# A nanobody against a MORN repeat protein, swap by swap

The starting design was a 118-residue nanobody set against a MORN repeat-containing protein from Nostocales, possibly a single domain of it. Every structure and binding effect described here was computed, not measured.

Target sequence: MRVSFDDLDYSDYHVYTYEDQPFTGIAYDNLSNGQLVAEDSYVEGVQEGISREWYPSGALHYEVYYKSGALHGLCKEWYENGLLKSEYSYEFGIIVTRKSFSEDGNLIEKYQIKDSDSNFEVLNKFRSLQGN

Starting nanobody: QVQLQESGGGLVQAGGSLRLSCAASGYTGIILLMGWYRQAPGKEREFVAAINVGLLAVYADSVKGRFTISRDNAKNTVYLQMNSLKPEDTAVYYCAALLPFSRENNYWGQGTQVTVSS

Predicted complex (target, then binder):
Amino acid sequence: MRVSFDDLDYSDYHVYTYEDQPFTGIAYDNLSNGQLVAEDSYVEGVQEGISREWYPSGALHYEVYYKSGALHGLCKEWYENGLLKSEYSYEFGIIVTRKSFSEDGNLIEKYQIKDSDSNFEVLNKFRSLQGN
Amino acid sequence: QVQLQESGGGLVQAGGSLRLSCAASGYTGIILLMGWYRQAPGKEREFVAAINVGLLAVYADSVKGRFTISRDNAKNTVYLQMNSLKPEDTAVYYCAALLPFSRENNYWGQGTQVTVSS
């Protein structure tokens, strides 16, 4: 099912609903001129799978992946000129790796989570809950 | 631009309870992870509890069973219910938030003092 994001409600139970039911499908958002600017995937009212946003020009702005409402997997952001701006690997909403680039395409920063990072202990606790 | 404001700290006797709150302002997007850390004088800051946007929570072993973290995603607010407090829980408690595509690992609040007297 593909619906406008304007037709979704956000419940007190922290899920998106369509016609009073937890939404499963794709929600989209357009500018007034009809230009697509967002597509978000949902399962039972929670973001699951791919989400995309575009600049008003129609160029891809970012492409991210969700698992159970948190960023999980490889996520990318581009400059409006189409060059890669950043690339993140997430687990449970925690940054595992990051690369950022200038508008000229030069690497600005590279990050890898380390056992000295405060979020490393948190990441490991989340991993333990999921199994294992 | 995001700002984290803790509240609810104070002085309490051992065995007592406190409830901490932390509200995020200046940010309207999804906060991926909210949590609590603490730092006692002369010690390193240590993890207490964290909760993601999907309401999955994790705890440091020293507080498991006594502390409960929760969050209200609509208000971008995280709570820490602290029961059965011990003098060893005395510390400055810091709120932490993790934003998408941030160059910062965590954004931090200013902290709130919790003092547990025997």
């Amino acid at each position: 099912m593909r619906v406008s994001f304007d037709d979704l409600d956000y419940s007190d139970y922290h899920v998106y609903t369509y016609e009073d039911q937890p939404f499963t499908g794709i929600a989209y958002d357009n500018l007034s001129n009809g230009q697509l600017v967002a597509e978000d995937s949902y399962v039972e009212g929670v973001q699951e799978g791919i989400s995309r946003e575009w600049y008003p020009s129609g160029a891809l702005h970012y492409e991210v992946y969700y698992k159970s409402g948190a960023l999980h997997g490889l996520c990318k952001e581009w400059y409006e000129n189409g060059l890669l701006k950043s690339e993140y690997s997430y687990e449970f909403g925690i940054i595992v790796t990051r690369k950022s680039f200038s508008e000229d395409g030069n690497l600005i920063e590279k990050y890898q989570i380390k056992d000295s990072d405060s979020n490393f202990e948190v990441l490991n606790k989340f991993r333990s809950l999921q199994g294992n | 631009q995001v700002q984290l404001q803790e509240s609810g700290g104070g002085l309490v006797q051992a065995g007592g309870s406190l409830r901490l709150s932390c509200a995020a302002s200046g940010y309207t997007g999804i906060i991926l992870l909210m949590g609590w850390y603490r730092q006692a004088p002369g010690k390193e800051r240590e993890f207490v509890a964290a909760i993601n946007v999907g309401l999955l929570a994790v705890y440091a072993d020293s507080v498991k069973g006594r502390f409960t973290i929760s969050r209200d995603n609509a208000k971008n607010t995280v709570y820490l219910q602290m029961n059965s407090l011990k003098p060893e829980d005395t510390a400055v408690y810091y709120c932490a938030a993790l934003l998408p595509f941030s160059r910062e690992n965590n954004y931090w609040g200013q902290g709130t003092q919790v003092t547990v007297s025997s």

Residues are numbered sequentially along each chain, without an antibody scheme. The nanobody lay across both a set of strands and a helix. On the strands, F101 of its CDR3 rested against target V64, C75 and Y88, while L33 of CDR1 bridged target I94 and the helix residue F126. CDR2 reached from the target's G69–A70 loop to the helix. The framework took part too: Y37 hydrogen-bonded to target S118 and N119, F47 lay along the helix, and D61 formed a salt bridge with target K125.

## 1. V53D and L56S

Both swaps fell in CDR2, where V53 had touched target G69 and A70, and L56 had leaned on target F126 and L129. The candidate was superior by the score and became the current lead.

D53 only grazed target G69, and S56 kept contact with F126. Nearby, binder N52 and G54 gained hydrogen bonds to the backbones of target F92 and G69, respectively. The loop may have settled into a better fit, though neither swap can be credited alone.

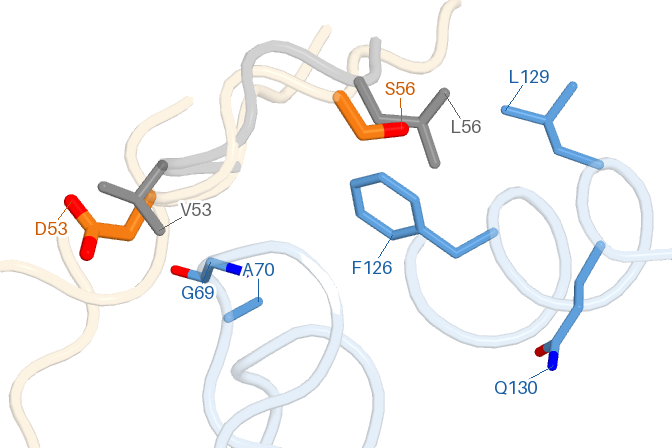
V53D and L56S beside target G69, A70, F126 and L129, with old side chains in gray, new ones in orange and target residues in blue. These views use one predicted model apiece and draw its polar contacts as dashes; some don't hold up in repeat predictions, and the text doesn't count them.

## 2. Y59K

At the end of CDR2, Y59 had hydrogen-bonded through its backbone to target K125. Lysine was predicted to be harmless but no help, so the current lead stood.

K59 hardly reached K125, while framework W108 picked up target S118. The lost bond was perhaps dispensable, or offset by that new contact.

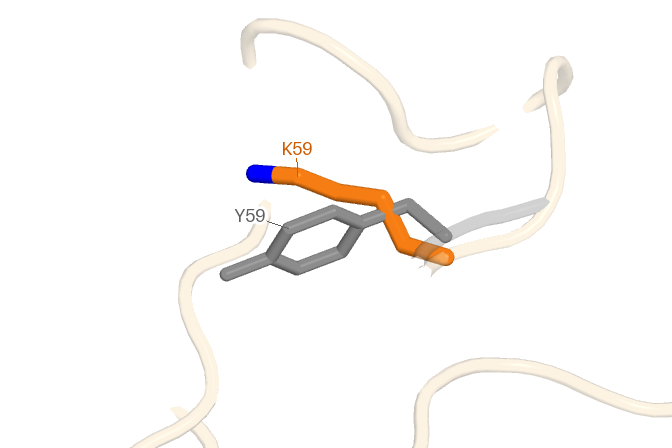
The Y59K swap, with no target residue near enough to be drawn.

## 3. P100L

P100 in CDR3 had only brushed target L71 and Y90. The leucine version outperformed the current lead in silico and replaced it.

L100 packed against target Y62 and Y90. A longer hydrophobic side chain probably covered aromatic surface that the compact proline ring could not reach.

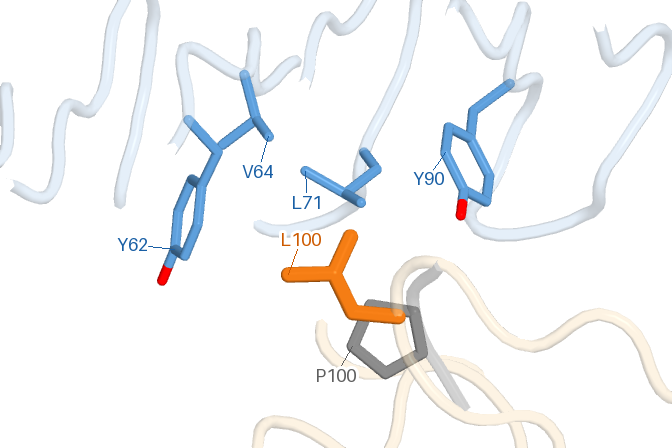
P100L among target Y62, V64, L71 and Y90.

## 4. L98Q

L98, near the start of CDR3, had lain against target I94 and I95. With glutamine there, the candidate was expected to be a stronger binder, and it became the current lead, retaining V53D, L56S and P100L.

Q98 kept both isoleucine contacts and added a hydrogen bond to the backbone of target I95. Elsewhere, binder L33, N52 and D53 gained packing, while N105 lost a bond to target N119. Glutamine likely suited the site because its methylenes could still pack while its amide satisfied a backbone group.

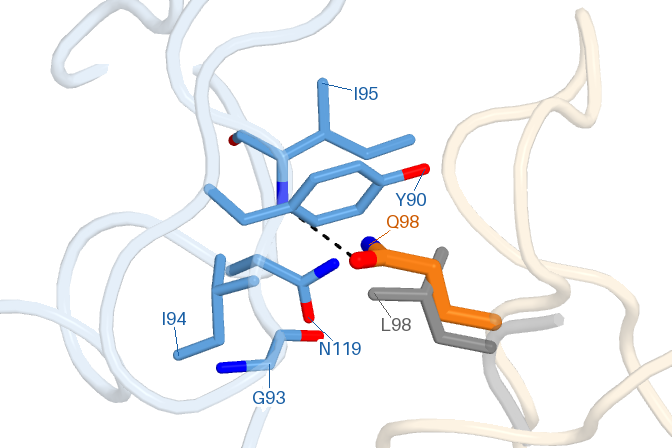
L98Q near target G93, I94, I95 and N119.

## 5. G54F and E104S

G54 in CDR2 had shared a backbone-to-backbone hydrogen bond with target G69, and E104 in CDR3 had skimmed target I95. The pair was computed to be strongly unfavorable and was dropped.

F54 lay against target V46, S68 and G69, but the backbone bond was gone. Binder N52 also lost its hold on target F92, and F47 its contact with target K125. S104 remained peripheral. The damage seems to have centered on CDR2, although this candidate did not separate the swaps.

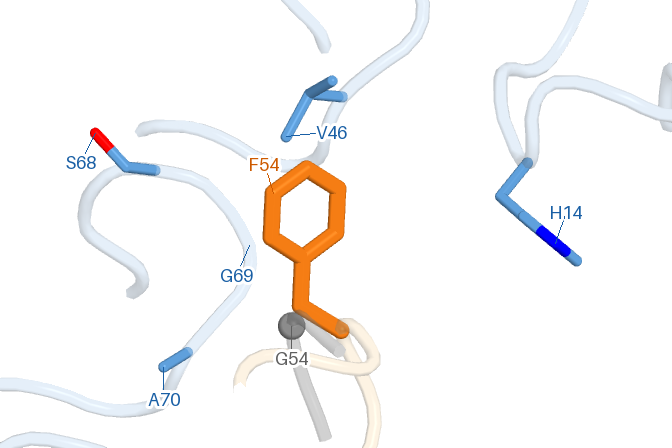
G54F beside target H14, V46, S68, G69 and A70.

## 6. G54R and S102W

Here arginine replaced the glycine bonded to target G69, and tryptophan replaced S102 of CDR3, whose backbone had bonded to target Y88. The candidate was far inferior by the score, leaving the current lead in place.

W102 preserved the bond to Y88. R54 touched G69 without the hydrogen bond, and the binder again lost the N52 contacts with target F92 and the F47 contact with target K125. The repeated pattern suggested that position 54 had little room for a side chain.

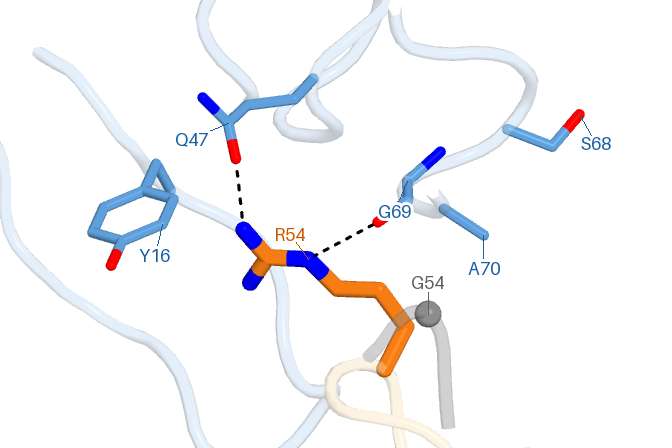
G54R near target Y16, Q47, S68, G69 and A70.

## 7. F101Y and R103F

In the current lead's CDR3, F101 nestled among target Y62, V64, C75, K76, E77 and Y88, with its backbone bonded to Y88 and Y90. Binder R103 made a salt bridge with target E109 and a backbone hydrogen bond to target R98. Swapping both was predicted to be harmful, and neither change was kept.

Y101 was left just grazing target Y62, while F103 traded the polar links for packing against target I95 and R98. CDR3 appeared to have lost its seat on the strands, and either swap could have contributed.

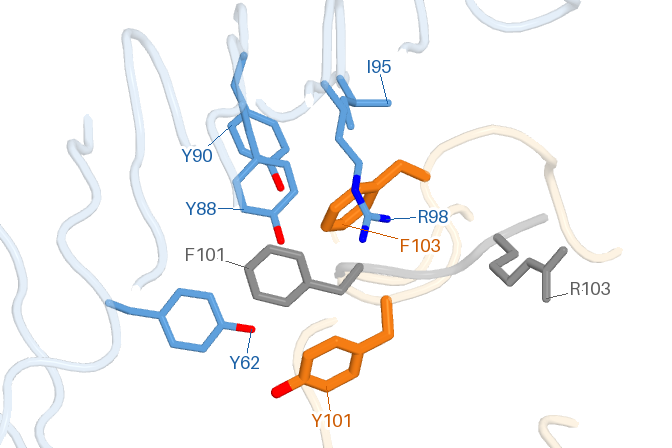
F101Y and R103F, with the old binder laid onto the new pose, near target Y62, Y88, Y90, I95 and R98.

## 8. S102Q

Binder S102 had engaged target Y88 through its backbone. The glutamine candidate came out about level by the score and was not adopted.

Q102 made the same bond, and binder R103 added some packing against target E109. Since position 102 worked through its main chain, the side chain probably mattered little.

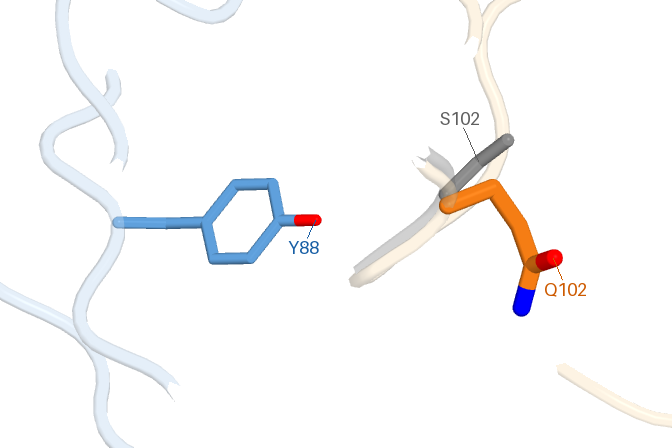
S102Q next to target Y88.

## 9. F101Y

This swap, now alone, added a hydroxyl to the CDR3 ring that sat among target Y62, V64, C75, K76, E77 and Y88. The result was expected to be a weaker binder, so phenylalanine stayed.

Y101 packed only against Y88 and lost the backbone bonds to target Y88 and Y90. Binder L33 and D53 shed contacts as well. The site apparently could not accommodate a polar group at the ring's tip, which may also explain the earlier double swap.

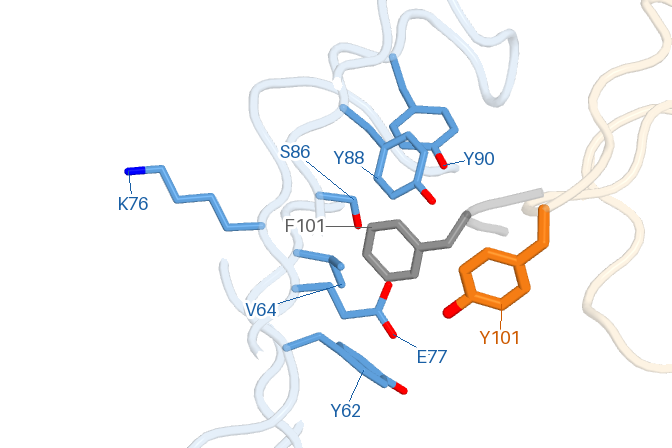
F101Y amid target Y62, V64, K76, E77, Y88 and Y90.

## 10. A57W

A57 in CDR2 had made only glancing contact with target F126 and L129. Tryptophan was computed to be roughly neutral, and the current lead was unchanged.

Despite its size, W57 engaged those residues no more than alanine had. Its side chain presumably pointed away from the helix.

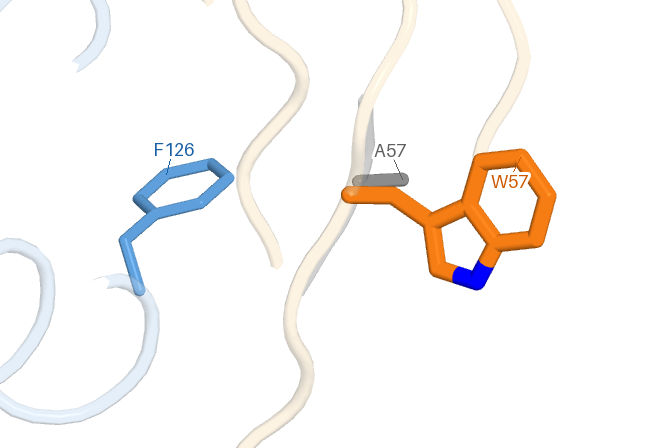
A57W near target F126.

## 11. R103A

Binder R103 had paired with target E109 and bonded through its backbone to target R98. Trimming it to alanine was predicted to be harmless, though with no gain it was not carried forward.

A103 kept the backbone bond and gave up the salt bridge. That ion pair was probably worth little, as is common where water competes for the charges.

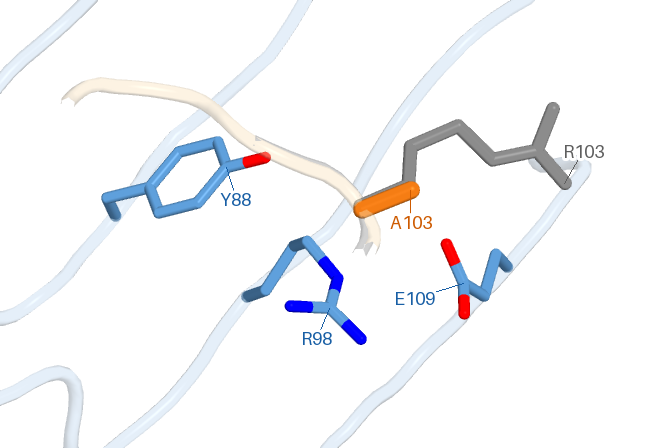
R103A beside target Y88, R98 and E109.

## 12. G54I

This time G54, the CDR2 backbone partner of target G69, was changed alone. The candidate underperformed in silico by a wide margin and was set aside.

I54 touched G69 without the hydrogen bond, and once more binder N52 let go of target F92, and F47 of target K125. Aromatic, charged and branched replacements had now all shown this pattern. Glycine likely permitted a close approach or a backbone conformation that these larger residues could not.

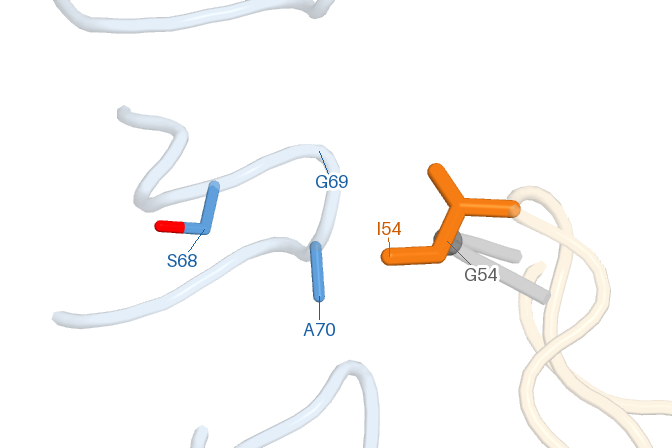
G54I against target S68, G69 and A70.

## 13. L100N

In the current lead, L100 of CDR3 covered target Y62, V64, L71 and Y90. Asparagine was computed to be unfavorable, and leucine was retained.

N100 hydrogen-bonded to target Y90 but surrendered the packing, and contacts shifted elsewhere too. The two side chains are similar in size, so this patch seems to have rewarded hydrophobic cover over an extra polar bond.

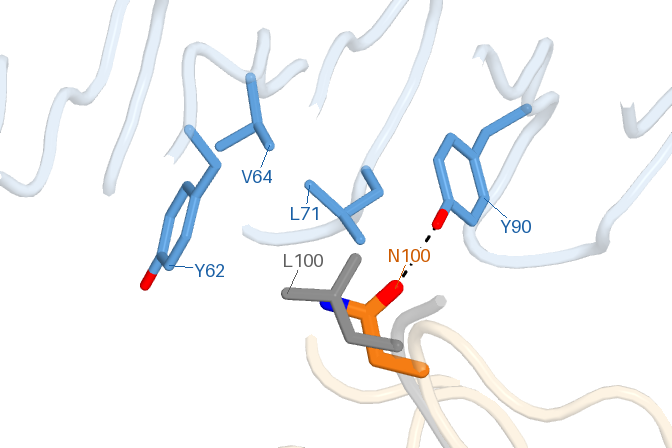
L100N among target Y62, V64, L71 and Y90.

## 14. Q98E

Binder Q98 had rested on target I94 and I95 and bonded to the I95 backbone. Glutamate performed about equally in silico, so the current lead kept glutamine.

E98 still touched I95 and bonded to its backbone, losing I94 but gaining a hydrogen bond to target N119. Reaching that backbone with a polar group, which leucine could not do, may have mattered more than charge.

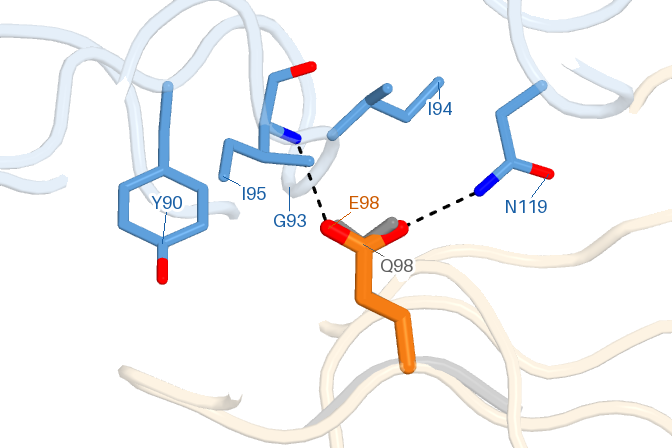
Q98E near target G93, I94, I95 and N119.

## 15. D53S and R103K

D53 in CDR2 had touched target A70 and bonded to the backbone of L71, while R103 in CDR3 had held target R98 and E109. Predicted binding was essentially unchanged, and neither swap was taken up.

S53 bonded to the backbone of target G69 instead, and K103 only brushed target R98. One small polar residue plausibly stood in for another at 53, and the salt bridge again looked expendable.

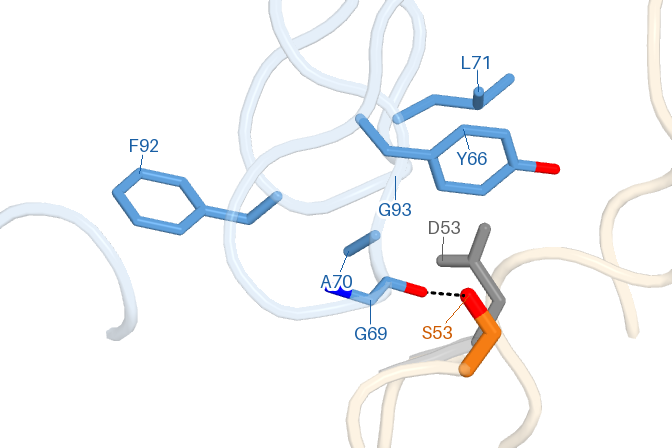
D53S beside target G69, A70, L71 and F92.

## The final design and what the target wants

The best design was candidate 4, carrying V53D, L56S, L98Q and P100L. It was far superior to the start by the score, and its interface was modelled with confidence.

Final nanobody: QVQLQESGGGLVQAGGSLRLSCAASGYTGIILLMGWYRQAPGKEREFVAAINDGLSAVYADSVKGRFTISRDNAKNTVYLQMNSLKPEDTAVYYCAAQLLFSRENNYWGQGTQVTVSS

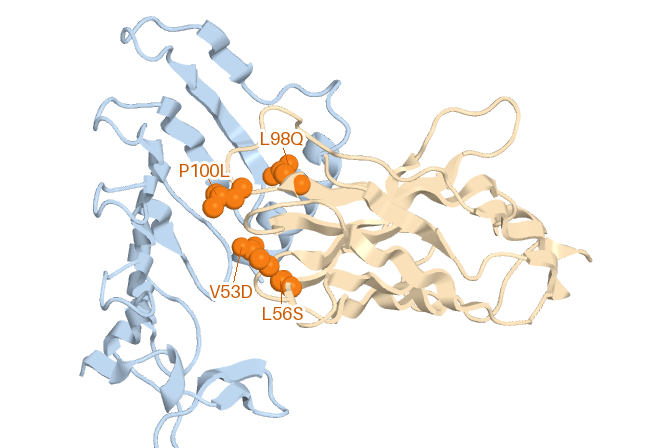
The whole final complex, with the target in pale blue, the binder in pale orange and the side chains that differ from the start as orange spheres.

The predictions favor a hydrophobic CDR3 anchor on the target's strands: phenylalanine at 101 against target V64, C75 and Y88, and leucine at 100 over target Y62, L71 and Y90. At binder position 98, they favor glutamine or glutamate, able to bond to the backbone of target I95.

In CDR2, they favor glycine at 54 against target G69, and probably small polar residues at 53 and 56, whose benefit was seen only jointly. Binder L33, Y37, F47, V58 and D61 held the helix side in the model, but were never varied.

Binder positions 57, 59, 102 and 103 tolerated the single swaps tried, without gain. The changes to avoid, by these predictions, are a bulky side chain at 54, a hydroxyl on the ring at 101, and a polar residue such as asparagine at 100.